# Substitutions in a nanobody against a Halopseudomonas DUF6482 protein

The target was a DUF6482 family protein from Halopseudomonas.

Target sequence: MTLDELHKMASEGQIIELNVLSHEGSIYLVEAVLESRQEILKKEPGDKRPWTFRSFEEARRTLVEIPLETIDLIHHNVYDEIGPAGQSNAPKAPPMRLTYPLHT

Starting nanobody, numbered sequentially rather than by an antibody scheme: QVKLQQSGGGLVQPGGSLRLSCAASESISPLSRMGWYRQAPGNQRELVATIASDGSTRYADSVKGRFTISRDNAKNTVYLQMNNLEPGDTAVYYCNLNIVTSDLEEEDYWGQGTQVTVSS

The predicted pose of the binder on its target:
């Protein structure tokens, strides 16, 4: 899915979720969820390689014209299971999902 | 390459239950989405349920309240619990894994398919 396709589909009400996926804390990808599938944002039609971003804010800025109210950050952080204070193991928690406005 | 091995399925009476399993041959990246699709003869493959790496789930309207998707990340396995089965649930069920590889390429993997038949 390209940015132009994402814009069109969002304008048509076909986008259920818009997600930023954190890979190893340094690479960010964009996932669009439709009723019947999900697609990764790409620069060009037919690319196998995702459009990669260096931060959540870079991804959000690129998406600023997409007509959706929110965007979610899905953050996988295995080291946060230990906690900043070195706490004992809690029950294994799922990855963190945070909801942000897409437009400032 | 990742291989998906499906198990479960079979013949069941209306109102019955089945549990499908799908095991991935190697560890799944945190950018993965796993799910179940189904295809009846002459139809397109349709979404049944998906589960994201954060545990969030989505279901087709036709299965909401009857089917439950779950995953066991330690076993790289996804499950579909199917309750109160109806003849319209008769299809071949496919496990799907959509990942971004370590080479940062999107790849889509499918299981071999498992027949589910809800007989009259």
């Amino acid at each position: 899915m390209t940015l132009d396709e994402l814009h069109k589909m969002a304008s048509e009400g076909q986008i259920i979720e818009l997600n930023v996926l954190s890979h190893e804390g340094s690479i960010y990808l964009v996932e669009a969820v439709l009723e019947s599938r999900q697609e990764i944002l790409k620069k060009e039609p037919g690319d196998k390689r995702p459009w990669t971003f260096r931060s959540f804010e870079e991804a959000r800025r690129t998406l600023v014209e997409i007509p959706l109210e929110t965007i979610d950050l899905i953050h996988h952080n295995v080291y946060d299971e230990i906690g900043p204070a070195g706490q004992s193991n809690a029950p294994k928690a799922p990855p963190m999902r945070l909801t942000y406005p897409l437009h400032t | 390459q990742v291989k998906l091995q499906q198990s479960g399925g079979g013949l069941v009476q209306p109102g019955g239950s089945l549990r499908l399993s799908c095991a991935a041959s190697e560890s799944i990246s945190p950018l993965s989405r796993m799910g179940w699709y189904r295809q009846a003869p002459g139809n397109q493959r349709e979404l049944v349920a998906t589960i994201a790496s954060d545990g969030s789930t989505r279901y087709a309207d036709s299965v909401k309240g009857r089917f439950t998707i779950s995953r066991d990340n330690a076993k790289n396995t996804v499950y579909l619990q199917m309750n109160n089965l109806e003849p319209g649930d008769t299809a071949v069920y496919y496990c799907n894994l959509n990942i971004v590889t370590s080479d940062l390429e999107e790849e889509d993997y499918w299981g071999q398919g498992t027949q589910v038949t809800v007989s009259s």

All structures and binding effects here were computed, and none was measured.

## 1. E105Y

Binder E105, in CDR3, rested against target K48 and was changed to tyrosine. As a variant of the starting design, E105Y was predicted to be about equally effective as a binder. The tyrosine lay against target K48 and R49 and hydrogen-bonded to R49, perhaps just making up for the negative charge lost beside this basic loop. It was not kept.

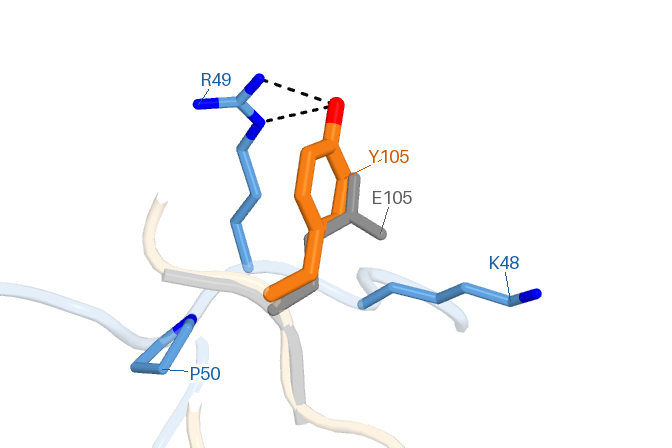
E105Y beside target K48, R49 and P50, with the old side chain gray, the new one orange and target residues blue. In every panel, a dashed line is a polar contact in that particular model; the description keeps to bonds found in a majority of the models.

## 2. S53Y and R58K

In CDR2, binder S53 hydrogen-bonded to target H76, and binder R58 to the backbone of target E35. Once S53Y and R58K were introduced, the predicted interaction weakened greatly. The mutant could not be placed reliably on the target. Tyrosine may have been too bulky, or lysine a poor stand-in for arginine's hydrogen bonding.

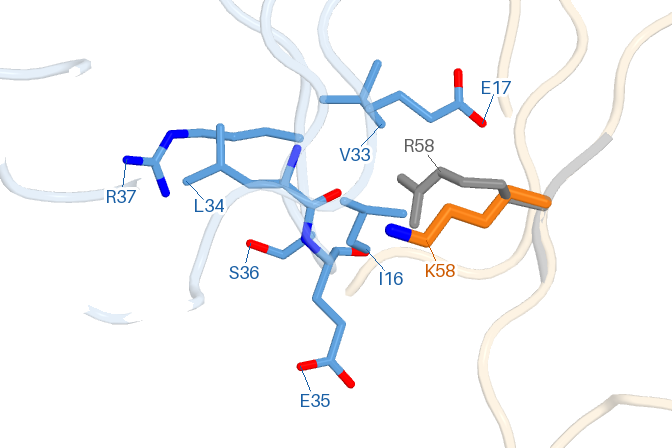
R58K, laid onto the earlier design's pose, near target V33, L34 and E35.

## 3. R58N

Binder R58, with its hydrogen bond to the target E35 backbone, was next replaced alone. Here R58N lowered predicted binding. No dependable binding geometry emerged, but the much shorter asparagine probably could not span the same gap.

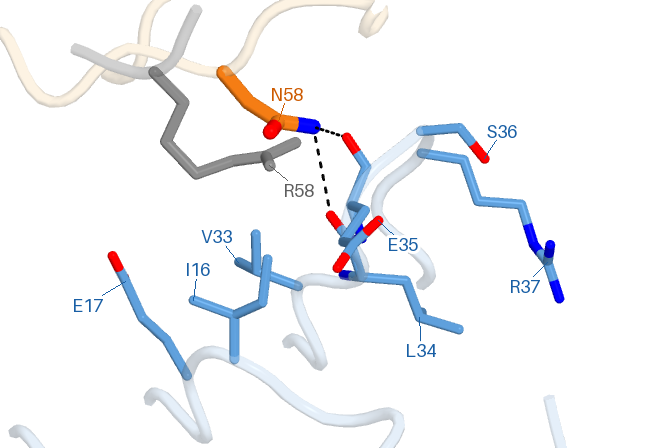
R58N near target V33, L34 and E35.

## 4. L104I

Binder L104, in CDR3, only grazed the target around H23, I27 and P50. As a variant of the starting design, L104I was modelled as a similarly effective binder. Isoleucine settled more closely against those residues, but an equally large hydrophobic side chain apparently did much the same job. Leucine stayed.

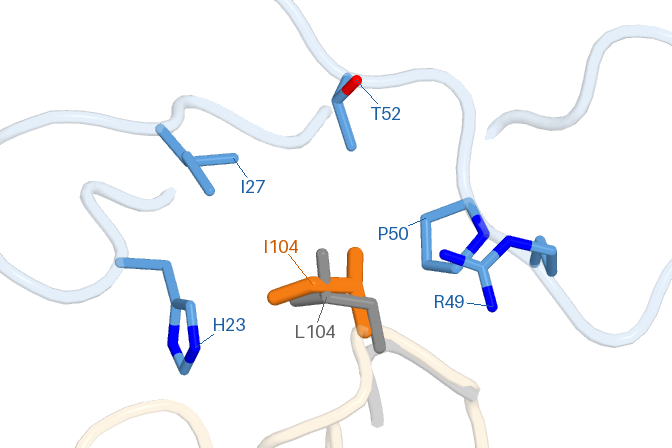
L104I among target H23, I27, R49, P50 and T52.

## 5. N98H

Binder N98, in CDR3, made only glancing contact with target Q38. Once N98H was introduced, the computed interaction strengthened, and this became the best design so far.

Histidine leaned on target I40, probably because its ring offered that hydrophobic strand residue more surface than the small amide had. Elsewhere, binder D54 gained packing against target R97 and binder L104 against target T52, while binder E106 lost its backbone hydrogen bond with target K48.

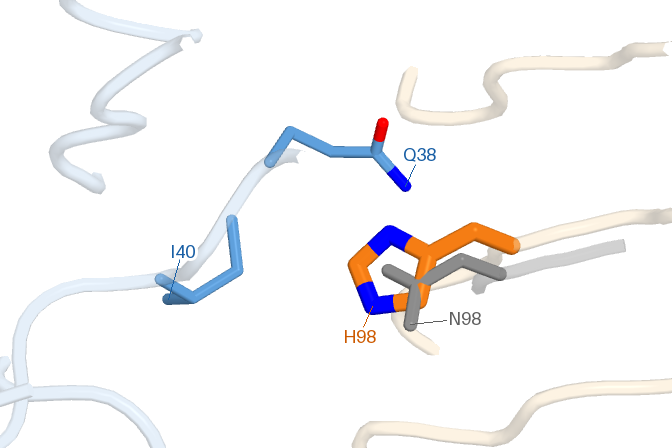
N98H next to target Q38 and I40.

## 6. D54Q and R58Q

In CDR2, binder D54 touched target P95 and R97 and formed a salt bridge with the latter. Binder R58 lay against target V33 and E35, hydrogen-bonding to the L34 and E35 backbone. Here D54Q with R58Q sharply lowered predicted binding. The complex was too uncertain to assign contacts, though glutamine could supply neither aspartate's charge nor arginine's reach.

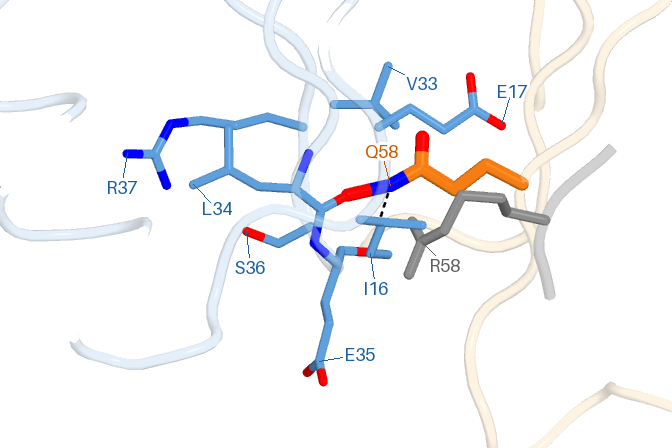
R58Q near target V33, L34 and E35.

## 7. R33H, L104I and E106T

Binder R33, in CDR1, formed a salt bridge with target E31, touched Q38 and sat near the like-charged R97. Binder L104 contacted target H23, I27 and T52, while binder E106 touched target I40 and paired with K42. As a variant of the best design so far, the R33H, L104I and E106T mutant was predicted to be a far weaker binder.

It had no trustworthy placement. Since L104I had been neutral in the starting design, removing the salt-bridging side chains was the likelier cause.

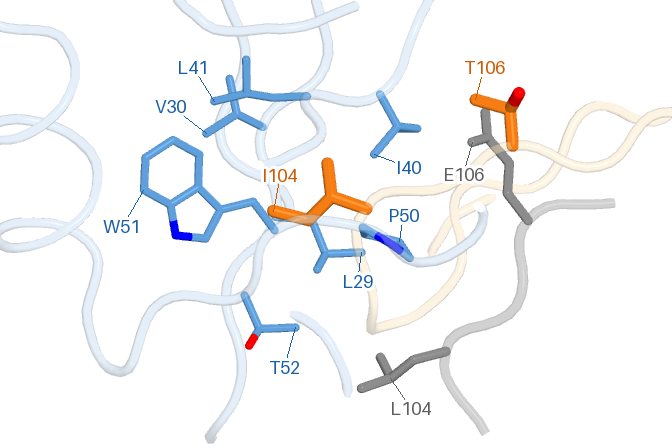
L104I and E106T, laid onto the earlier design's pose, near target L29, I40, P50 and T52.

## 8. L31V and R33K

In CDR1, binder L31 sat against target L21 and H23, and binder R33 paired with target E31. Once L31V and R33K were introduced, the modelled interaction weakened severely, leaving the binding geometry unresolved. Both substitutions preserved the general chemistry, which suggested that length or shape mattered at one or both positions.

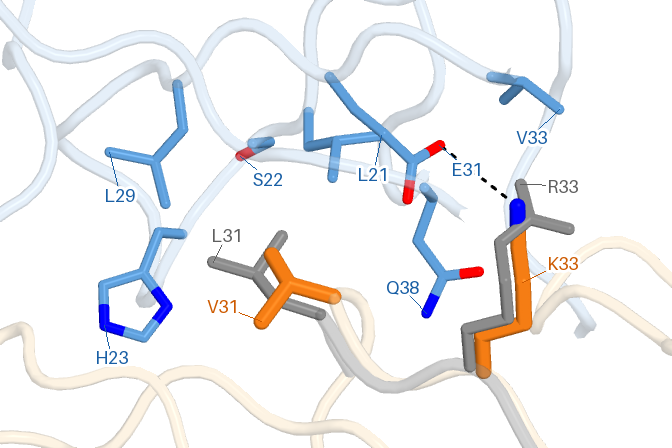
L31V and R33K facing target L21, H23, E31 and Q38.

## 9. R58Y and E105W

Binder R58 contacted the target from V33 to E35, and binder E105 now formed a salt bridge with target R49. Here R58Y with E105W lowered computed binding.

The tyrosine touched target I16 instead, and the tryptophan lay along target K48 and R49. Binder D54 traded packing against target R97 for I74. The aromatic contacts apparently did not repay the lost hydrogen bonds and salt bridge.

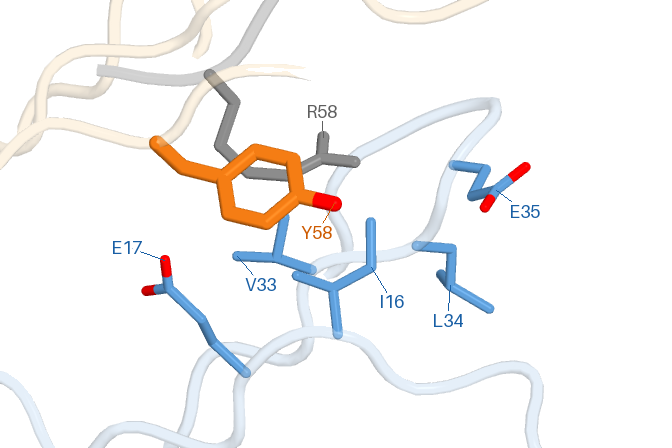
R58Y near target I16, V33 and E35.

## 10. S56T, E105Y and E106I

Binder S56, in CDR2, hydrogen-bonded to target R97. Binder E105 and E106 formed salt bridges with target R49 and K42 respectively, and E106 also touched target I40. As a variant of the best design so far, the S56T, E105Y and E106I mutant was predicted to be a stronger binder, and all three substitutions were carried forward.

Threonine kept the hydrogen bond and added packing against target R97. Tyrosine again lay against target K48 and R49, hydrogen-bonding to R49. Isoleucine nestled among target I40, K42, K48, R49 and P50, and the backbone hydrogen bond with K48 returned. Lysine and arginine have long hydrocarbon stems, which may explain why this basic patch accepted nonpolar partners, but no substitution could be credited individually.

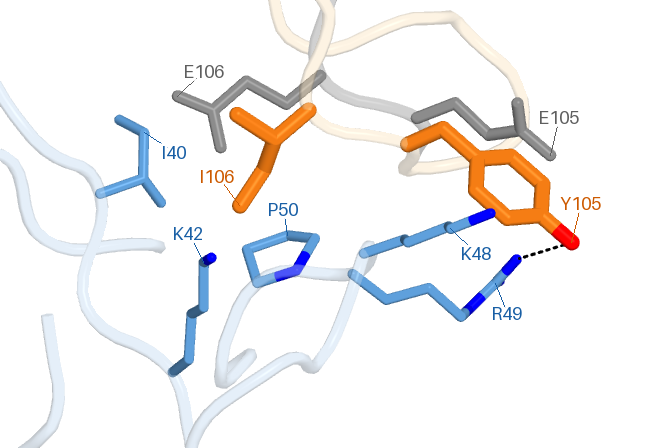
E106I and E105Y with target I40, K42, K48, R49 and P50.

## 11. S32N and S102R

Neither binder S32 in CDR1 nor binder S102 in CDR3 touched the target consistently. Once S32N and S102R were introduced, the predicted interaction strengthened, and both joined the best design so far. The asparagine still had no steady partner and the arginine merely brushed target H23, so the contacts did not explain the gain.

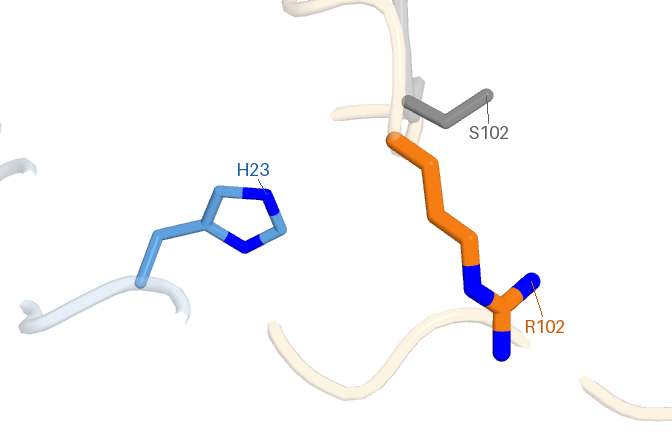
S102R near target H23.

## 12. I106N

Binder I106 sat among target I40, K42 and K48 to P50, with a backbone hydrogen bond to K48. Here I106N greatly lowered modelled binding.

Asparagine retained only the contact with target I40, and contacts shifted elsewhere, with binder P30 losing target H76 and binder L47 losing target S36. Similar in size to isoleucine but polar, asparagine probably offered neither its hydrophobic fit nor the original glutamate's charge pairing.

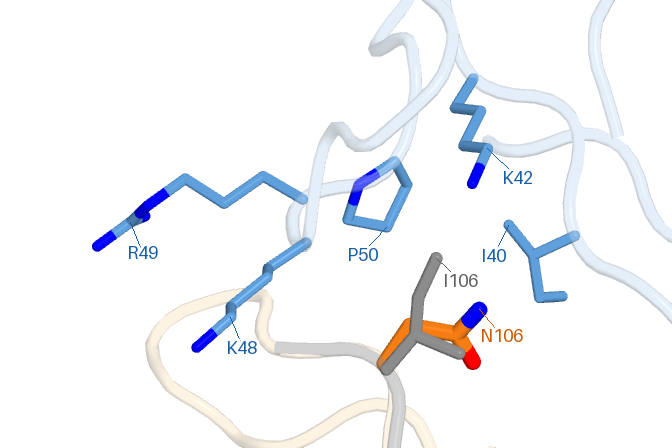
I106N with target I40, K42, K48, R49 and P50.

## 13. P30Q, T56R and R58F

Binder P30, in CDR1, rested on target H76, and binder T56 on target R97, to which it hydrogen-bonded. Binder R58 touched target V33 and bonded to the E35 backbone. As a variant of the best design so far, the P30Q, T56R and R58F mutant was computed to be a weaker binder.

Glutamine found no lasting contact. The new arginine paired with target E31 but came close to the positive R97. Phenylalanine lay against target I16, V33 and E35 without a hydrogen bond. Any of these could have contributed.

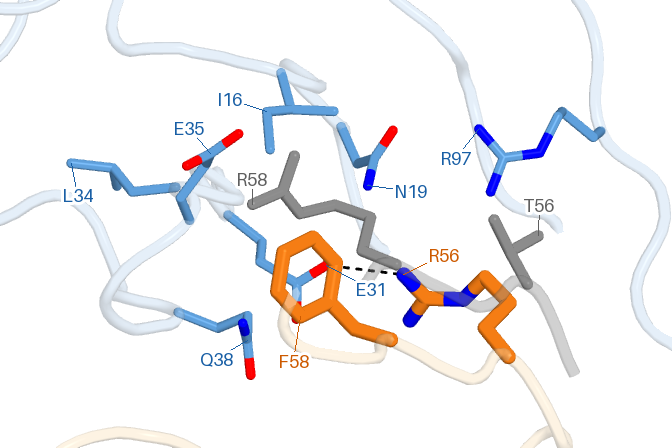
R58F and T56R near target I16, E31, E35 and R97.

## 14. T50Q and L104V

Binder T50, in CDR2, hardly reached target Q38, while binder L104 lay against target H23, I27 and P50. Once T50Q and L104V were introduced, the predicted interaction weakened greatly.

Glutamine hydrogen-bonded to target Q38, and valine touched target L29 and P50 but left H23 and I27. Binder V100, Y105 and I106 lost packing against target I40, K48 and K42 respectively. The smaller valine may have unseated CDR3, although T50Q could also have been responsible.

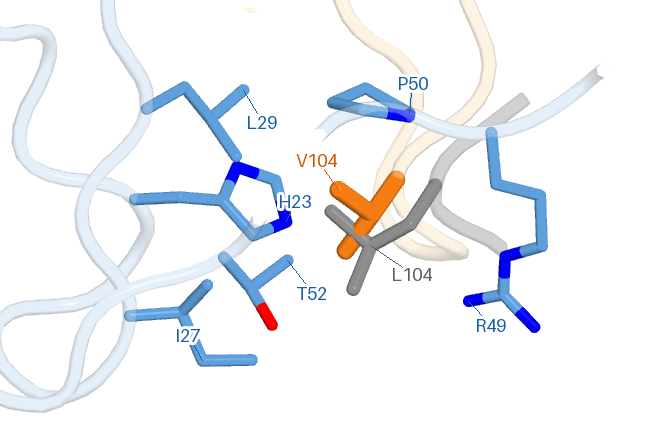
L104V among target H23, I27, L29 and P50.

## 15. S53R

Binder S53 hydrogen-bonded to target H76, on a strand. Here S53R sharply lowered computed binding. Arginine pressed against the histidine without that bond, and a new salt bridge from binder R58 to target E17 did not compensate. The site seemed to suit a small hydrogen-bonding side chain, consistent with the earlier mutant containing S53Y.

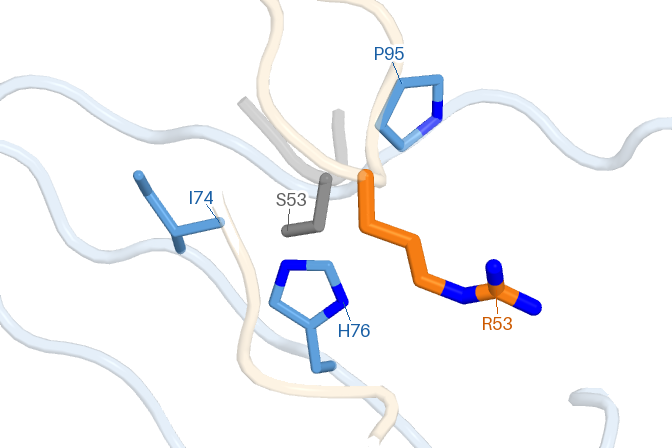
S53R beside target I74, H76 and P95.

## 16. L104T

Binder L104, against target H23, I27 and P50, was changed to threonine. As a variant of the best design so far, L104T was predicted to be a much weaker binder.

Threonine touched target I27, L29, P50 and T52 and hydrogen-bonded to R49, but left H23. Binder V100, Y105 and I106 lost the same packing as in the mutant containing L104V. A leucine-sized hydrophobic residue therefore seemed to help seat the loop, something the new hydrogen bond could not replace.

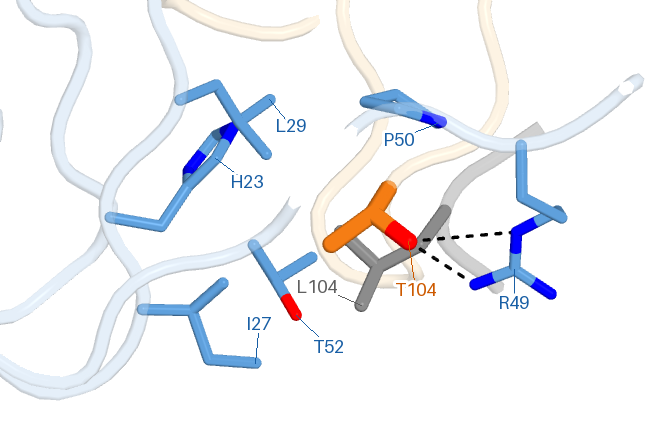
L104T among target H23, I27, L29, R49, P50 and T52.

## 17. P30H and I106F

Binder P30 touched target H76, and binder I106 fitted between target I40 and the loop around K48. Once P30H and I106F were introduced, the modelled interaction weakened drastically. No reliable arrangement of the complex was found. Either aromatic ring may have been too large for its site, and losing proline could also have loosened CDR1.

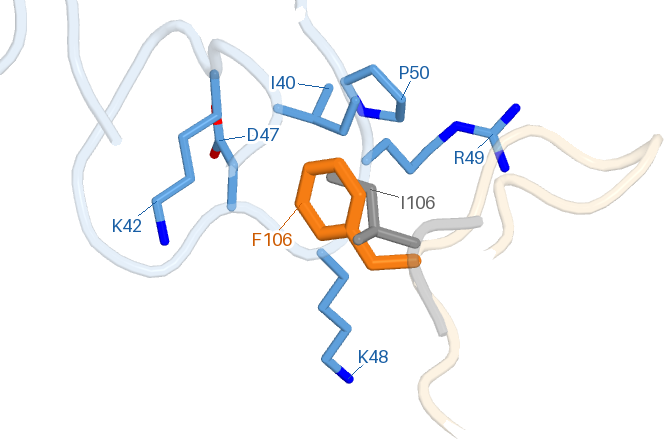
I106F near target I40, K42, K48, R49 and P50.

## 18. T56S, L104I and I106T

Binder T56 engaged target R97, binder L104 touched target H23, I27 and P50, and binder I106 contacted target I40 and the K48 loop. Here T56S, L104I and I106T together greatly lowered predicted binding.

Serine kept only the hydrogen bond to target R97, and the new isoleucine did not pack against target I27. Threonine held only target I40, losing the backbone bond to K48. The resemblance to I106N made I106T the main suspect, though it was not tested alone.

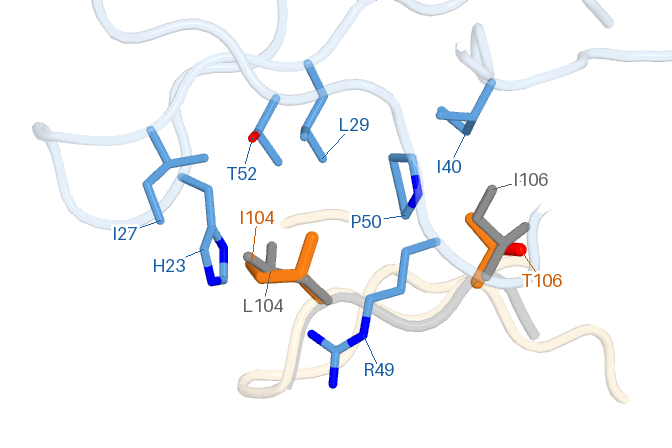
L104I and I106T near target H23, I27, I40 and P50.

## The best design and what the predictions favor

The best design overall was mutant 11, carrying S32N, S56T, N98H, S102R, E105Y and E106I. It was predicted to bind far better than the starting nanobody, with a confidently modelled interface.

Final sequence: QVKLQQSGGGLVQPGGSLRLSCAASESISPLNRMGWYRQAPGNQRELVATIASDGTTRYADSVKGRFTISRDNAKNTVYLQMNNLEPGDTAVYYCNLHIVTRDLYIEDYWGQGTQVTVSS

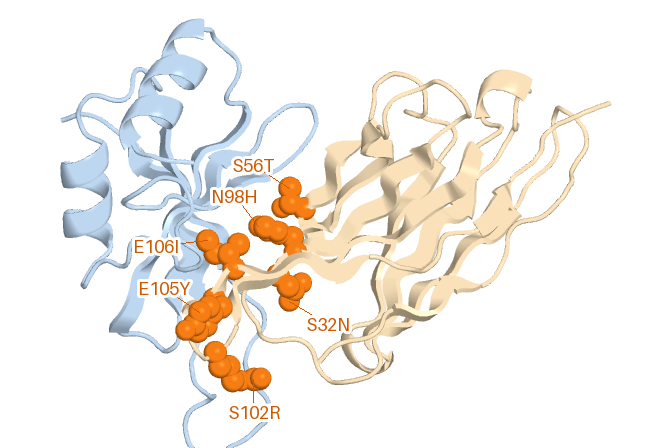
The whole final complex, with the target pale blue, the binder pale orange and side chains that differ from the start as orange spheres.

In the binder's CDR3, the predictions favor hydrophobic side chains of the right size. Isoleucine at 106 suits target I40 and the K48 loop, and leucine at 104 suits target H23, I27 and P50, with isoleucine tolerated there in the starting design. Binder V100 covers target L29 and I40. Histidine is preferred to asparagine at 98, beside target Q38, while tyrosine at 105 fits target K48 and R49 but was neutral alone. Binder N32 and R102 are favored as a pair, for no evident structural reason.

In CDR1 and CDR2, the predictions favor keeping specific partnerships. Binder R33 and D54 supply opposite charges to target E31 and R97, and the small hydroxyl residues S53 and T56 hydrogen-bond to target H76 and R97. Binder R58 reaches the target E35 backbone, and binder P30 and L31 add nonpolar packing. Of these positions, only 53 and 58 were changed alone, so the case for the others is less direct.

The predictions argue against bulk at binder position 53, replacing arginine at 58, shrinking 104, and short, neutral polar residues at 106, even when such a substitution brings new contacts.